# Fitting a minibinder to a DinB family protein from Scopulibacillus

A lysine on a surface loop stood out at this site, with several residues of the starting binder gathered around its side chain and backbone. It belonged to the target, a DinB family protein from Scopulibacillus, possibly a single domain of it.

Target sequence: MNEALLFKQLNFWRNRTLAILDETTEEEADKMREGFSNNIRWNLGHILVIHDRLLLSLAGEPSSVPDSYVAYFNKGTSPADWEDAPPTLTELRGKLEAQPMKLEEVLTGRLEEKLVTPLKGMETVKEMIAFAPTHEAMHVGTILGLKKSL

Starting binder, 92 residues: SIFIAFAKKKAKKAMATDEVDDEGSLDIDYETMVKVDIVHGKMDLAKNKGDKALRKKIKKDLKELKKLLKKYKRINPRKDKLRKKRKKARGQ

A model of the two together, with the target as the first chain:
Amino acid sequence: MNEALLFKQLNFWRNRTLAILDETTEEEADKMREGFSNNIRWNLGHILVIHDRLLLSLAGEPSSVPDSYVAYFNKGTSPADWEDAPPTLTELRGKLEAQPMKLEEVLTGRLEEKLVTPLKGMETVKEMIAFAPTHEAMHVGTILGLKKSL
Amino acid sequence: SIFIAFAKKKAKKAMATDEVDDEGSLDIDYETMVKVDIVHGKMDLAKNKGDKALRKKIKKDLKELKKLLKKYKRINPRKDKLRKKRKKARGQ
Repeated sequence: MNEALLFKQLNFWRNRTLAILDETTEEEADKMREGFSNNIRWNLGHILVIHDRLLLSLAGEPSSVPDSYVAYFNKGTSPADWEDAPPTLTELRGKLEAQPMKLEEVLTGRLEEKLVTPLKGMETVKEMIAFAPTHEAMHVGTILGLKKSL
Repeated sequence: SIFIAFAKKKAKKAMATDEVDDEGSLDIDYETMVKVDIVHGKMDLAKNKGDKALRKKIKKDLKELKKLLKKYKRINPRKDKLRKKRKKARGQ
């Protein structure tokens, strides 16, 4: 698969995430809705943390997100359990906007490298770059559902 | 630290109840995520040799994550066997 196409796909979905964030208020981001165990802020942070883990950590590179984000947004966390103020939308936007450029800077020319550990049958950086936008797209769908309520 | 306390609490609950992921196989399960977090912690430790406070925090978190992973294997031995059986049946 063409390297430029993979990064284009990653940016396409990130641009959708940023567009939704830009139409979201701080109050709306925190709102807990019936039928959901998370909120918009959590989904935005979750996209960020999972991309960092899958595309930097598994490629053998240092994290580009603050360590505290794992406590707020990693798999298995919930807004209901947050004890301190989470990142603002402005802070999340900055991280979300910067992440694709960092990933491309770090991963260009490295697509055939093996992951530090195989994950769900994926063995190479290329396979993980192809996967990560599908996870983001799923959470974009969740955010859209949260914005429409119920 | 506070971020590990959250991950430990949720991972422990899932490991104890053998919960199925809400979105099936599309999302990362708790055992896999703990493994990824261990990988991350080891690399952060190797790349931050000069920051004593950060290294202490990372070492503490790695110890807790390794305990959670070991506990998961003890609680769910049948789950591992079933996963291997299903993979073999699928021809993988």

All structures and outcomes here were computed, and none was checked by experiment. Changes always refer to the binder, and the residues it touched belong to the target.

## The edge of helix 2

Step 1 was E23D/D37E/K47Y. Glu23 had no steady contact, Asp37 made a salt bridge to Arg53 and a hydrogen bond to Asn74, and Lys47 grazed Pro62. The modelled interaction got weaker, so the starting binder stayed. No reliable pose emerged to show which change mattered.

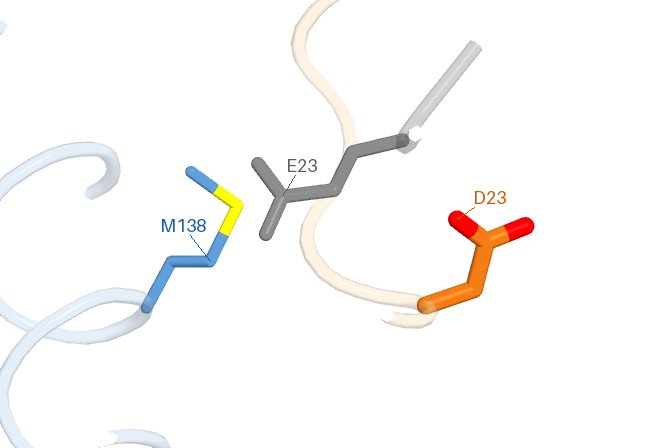
E23D near target Met138, with the old side chain gray, the new one orange and target residues blue. Dashes in these pictures mark polar contacts in a single prediction; the text follows the consensus of the predictions, so the two can differ.

Step 2, A7Y/S25D/M43R, replaced two residues without steady contacts, along with Met43, which lay against Ser57 and Gly60. It came out ahead in the prediction and became the working design. In a shifted pose, Tyr7 hydrogen-bonded to Arg53, Asp25 brushed Lys120, and Arg43 bonded to the Gly60 backbone. The added hydrogen bonds may have helped, though no single change could be credited.

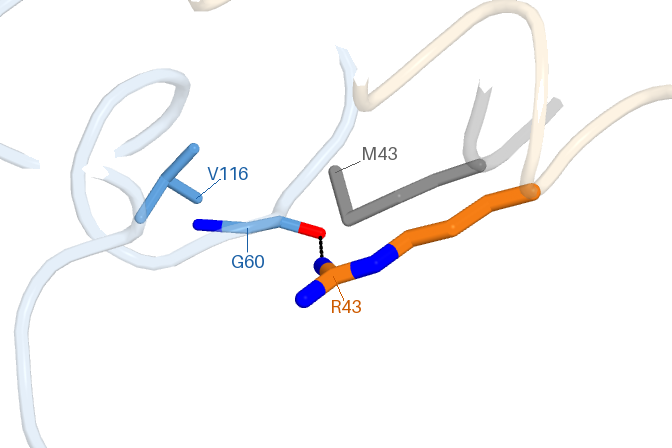
M43R beside target Gly60 and Val116.

Step 3 tested R43N alone, replacing the arginine that reached Gly60. The variant was predicted to bind more weakly and was dropped. Asn43 bonded to the Ser57 backbone, the pose moved, and binder Asp27 lost its hold on His46, His135 and Lys75. That distant loss may have outweighed the new bond.

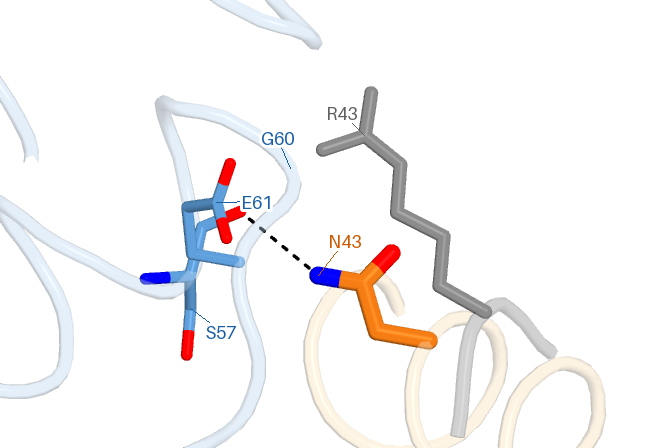
R43N with target Ser57, Gly60 and Glu61.

## Helix 1 and the binder loop

In step 4, K10L/E23D/R43M, Lys10 and Arg43 had been hydrogen-bonded to the backbones of Gly76 and Gly60 respectively, while Glu23 skimmed Lys75. Predicted binding fell sharply, and the changes were discarded. The model could not place this binder confidently. Neither leucine nor methionine can donate those side-chain bonds, which was one plausible cause.

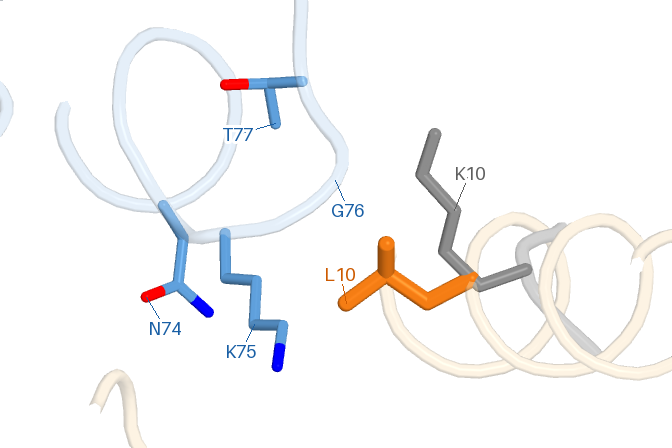
K10L beside the target stretch from Asn74 to Thr77.

Step 5 was F6N/D21H/D27N. Phe6 had rested on Val70, Asn74 and Thr77, Asp21 had paired with Lys75, and Asp27 had touched that lysine while bonding to His46 and His135. This variant was far inferior by the score and was set aside. It had no dependable pose, perhaps because a hydrophobic contact and two negative charges near Lys75 vanished together.

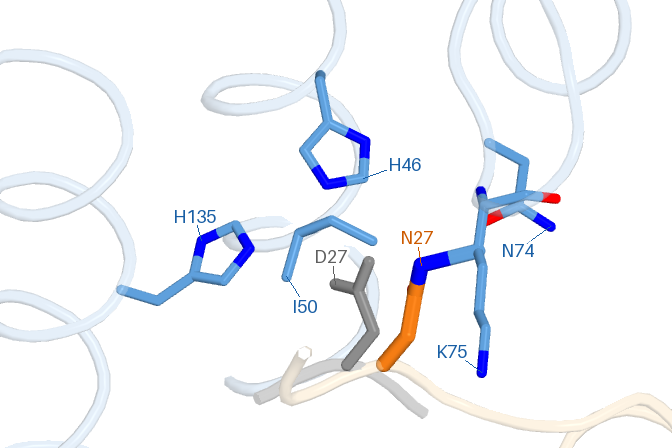
D27N among target His46, Lys75 and His135.

I28Q/R43A, step 6, altered Ile28, which sat against Leu58 and Leu119, and the arginine bonded to Gly60. The modelled interaction became much weaker, leaving the working design unchanged. The pose was uncertain, but a polar amide would probably suit those leucines poorly, and alanine could not replace the arginine's bond.

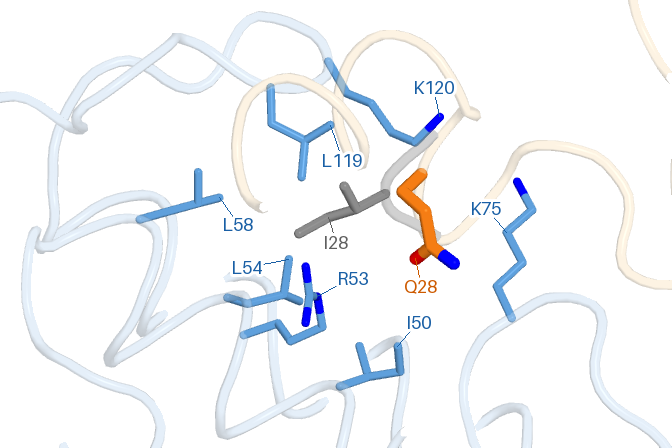
I28Q near target Leu54, Leu58 and Leu119.

Step 7 combined D21Q/I28V/Y30H. Asp21 had supplied a salt bridge to Lys75, Ile28 had contacted the two leucines, and Tyr30 had lain along Lys75 and bonded to its backbone. The set came out behind in the prediction and was not kept. Gln21 only grazed the target, Val28 traded Leu58 for Leu54, and His30 retained the bond without the packing. A looser grip on Lys75 was a likely contributor.

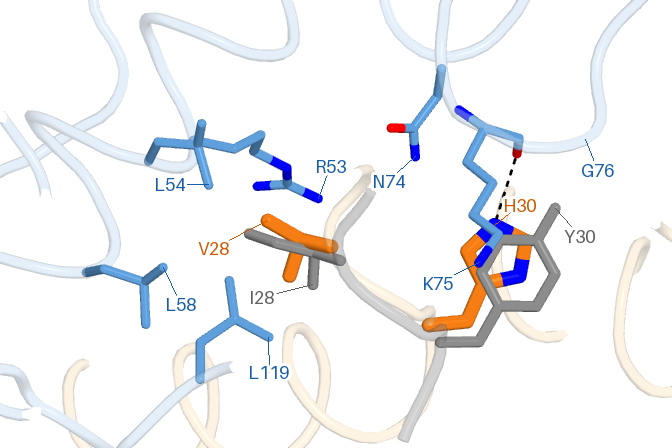
I28V and Y30H with target Leu54, Leu58, Lys75 and Leu119.

## Around target Arg53 and Val70

Step 8 made one change, M33E. Met33 had leaned on Arg53 and Asn74, with a backbone hydrogen bond to the arginine. The change was predicted to boost binding and was carried forward. Glu33 still packed against Arg53, but added a salt bridge to it and a hydrogen bond to Asn74, while binder Asp37 lost its own bridge. A carboxylate apparently suited these polar neighbours better than methionine's thioether.

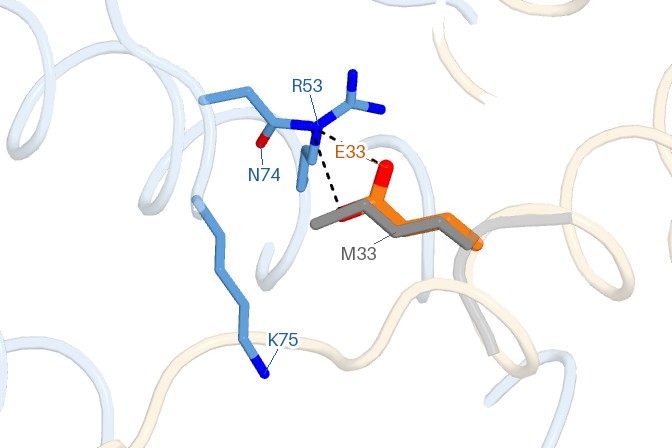
M33E with target Arg53, Asn74 and Lys75.

Step 9, F6I/K85A, replaced the ring resting on Val70, Asn74 and Thr77, plus a helix 3 lysine with no steady contact. It fell far behind in the prediction and was rejected. Ile6 touched Val70 and Ala71, Ala85 made no lasting contact, and binder Asp25 lost a salt bridge to Lys75. Isoleucine branches close to the backbone and may have fitted this helical position badly, though it was not tested alone.

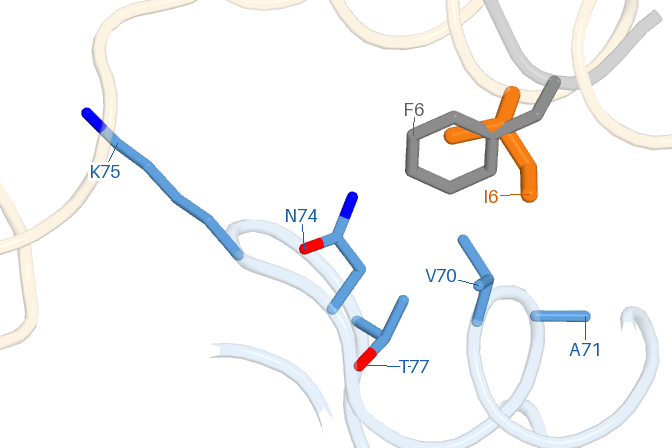
F6I near target Val70, Ala71, Asn74 and Thr77.

For step 10, the changes were F3M/D21E. Phe3 had covered Asp67 and Val70, and Asp21 had bridged to Lys75. The modelled interaction got stronger, and both joined the working design. Met3 kept the same partners, while Glu21 preserved the bridge and also packed against the lysine. Glutamate's extra methylene may have provided useful reach, but the two effects were not separated.

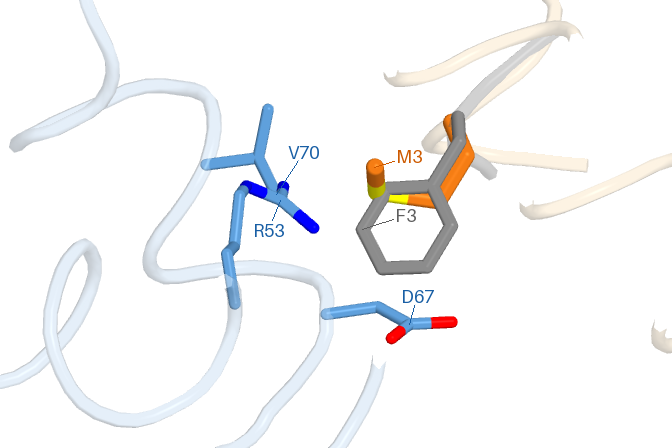
F3M with target Arg53, Asp67 and Val70.

## Contacts from helix 1 through the loop

Step 11 tried M3E/F6R/I28A. Met3 had touched Asp67 and Val70, Phe6 had touched Val70, Asn74 and Thr77, and Ile28 had met Arg53, Leu58 and Leu119. The variant was predicted to bind far more weakly and went no further. No trustworthy pose was found. Putting charges beside Val70 while shortening residue 28 probably removed too much nonpolar packing.

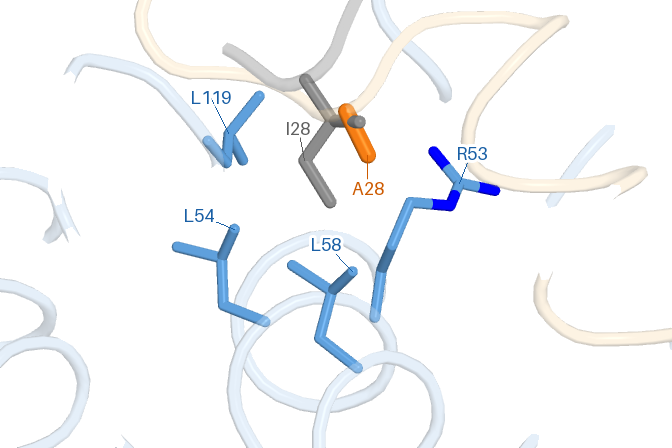
I28A near target Arg53, Leu58 and Leu119.

In step 12, L26K/D29E, Leu26 had nestled against Phe131, His135 and Met138, whereas Asp29 had only brushed Lys75 and Leu119. The pair was predicted to diminish binding greatly and was abandoned. Without a credible pose, the cause remained open, though a charge in that largely hydrophobic patch was the likelier culprit.

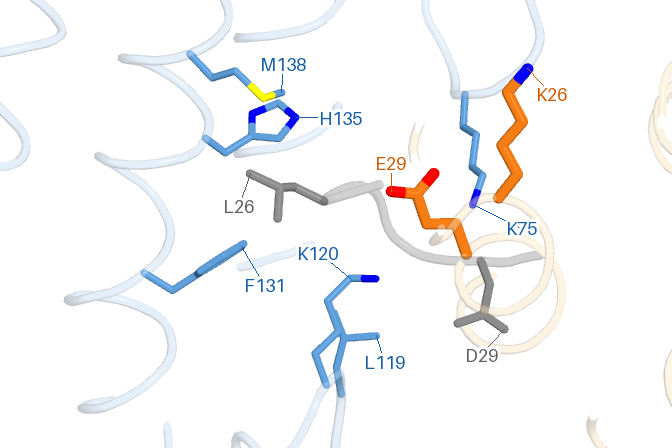
L26K and D29E with target Lys75, Leu119, Phe131, His135 and Met138.

Step 13 was M3F/Y30N, affecting the methionine on Asp67 and Val70 and the tyrosine that lay along Lys75 and bonded to its backbone. By the score it was greatly inferior, so the working design stood. Phe3 kept both contacts, but Asn30 had no steady partner. Since earlier working designs had carried Phe3, the missing tyrosine seemed the better explanation.

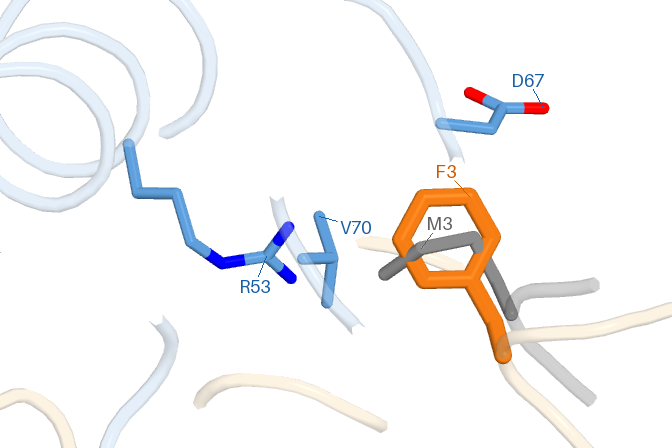
M3F beside target Asp67 and Val70.

Step 14 introduced F6L/K10Q/P77A. Phe6 had packed against Val70, Asn74 and Thr77, Lys10 had bonded to the Gly76 backbone, and binder Pro77 had no steady contact. This variant was predicted to bind more tightly and became the working design. Leu6 touched Val70 and Ala71, Gln10 kept the bond and packed on Gly76, and Ala77 stayed clear. Binder Tyr7, Lys13 and Tyr30 gained polar contacts with Arg53, Asp81 and Asn74 respectively. Leu6 had the same partners as Ile6, so those contacts did not explain the opposite outcomes. Leucine's greater preference for helices, or the accompanying changes, might have.

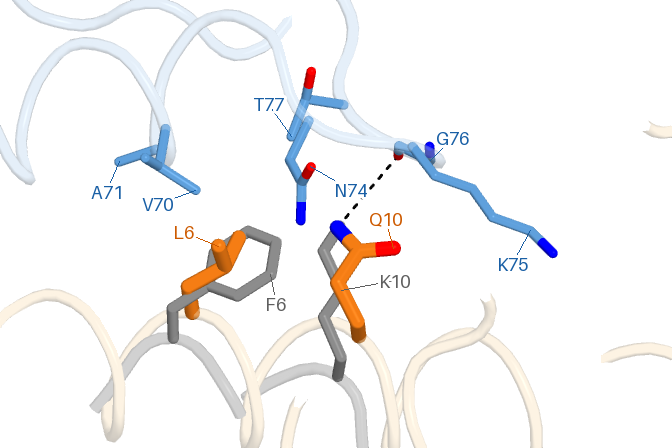
F6L and K10Q with target Val70, Ala71 and Gly76.

Step 15 was L6Y/G24Y/R43S. Leu6 had sat on Val70 and Ala71, Gly24 had grazed Met138, and Arg43 by then only skimmed Gly60 and Val116. The modelled interaction weakened, and none of these changes was retained. Tyr6 bonded to Asn74 and the Lys75 backbone, Tyr24 still only grazed Met138, and Ser43 lost steady contact. Binder Met3, Gln10 and Ile28 each gave up an interaction, possibly offsetting the new bonds.

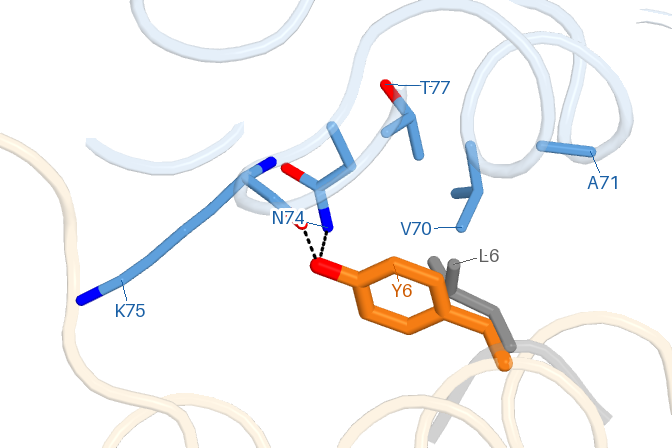
L6Y near target Val70, Asn74, Lys75 and Thr77.

## The whole interface

The best design came from step 14 and carried F3M/F6L/A7Y/K10Q/D21E/S25D/M33E/M43R/P77A. It came out far ahead of the start in the prediction, with a confidently modelled interface.

Final binder: SIMIALYKKQAKKAMATDEVEDEGDLDIDYETEVKVDIVHGKRDLAKNKGDKALRKKIKKDLKELKKLLKKYKRINARKDKLRKKRKKARGQ

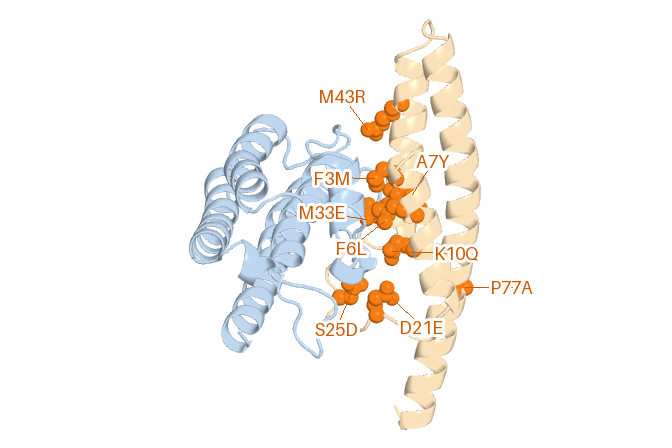
The final complex, with the target pale blue, the binder pale orange and side chains differing from the start as orange spheres.

The predictions favored surrounding target Lys75 with acidic binder residues at 21, 25 and 27, plus tyrosine at 30. Binder Asp27 also bonded to His46 and His135. Target Arg53 suited acids at 33 and 37 and a hydrogen-bonding tyrosine at 7, with Glu33 the only gain shown by a lone change.

Nonpolar binder residues were favored elsewhere: Met3 and Leu6 over Val70, Leu26 against Phe131 and Met138, and Ile28 between Leu58 and Leu119. Position 10 suited a donor to the Gly76 backbone, and arginine was preferred to asparagine at 43.

The predictions argued against charged or small polar residues on the hydrophobic patches, neutralizing the acids near Lys75, and shrinking binder Ile28 or Tyr30, although those warnings all rested on combined changes.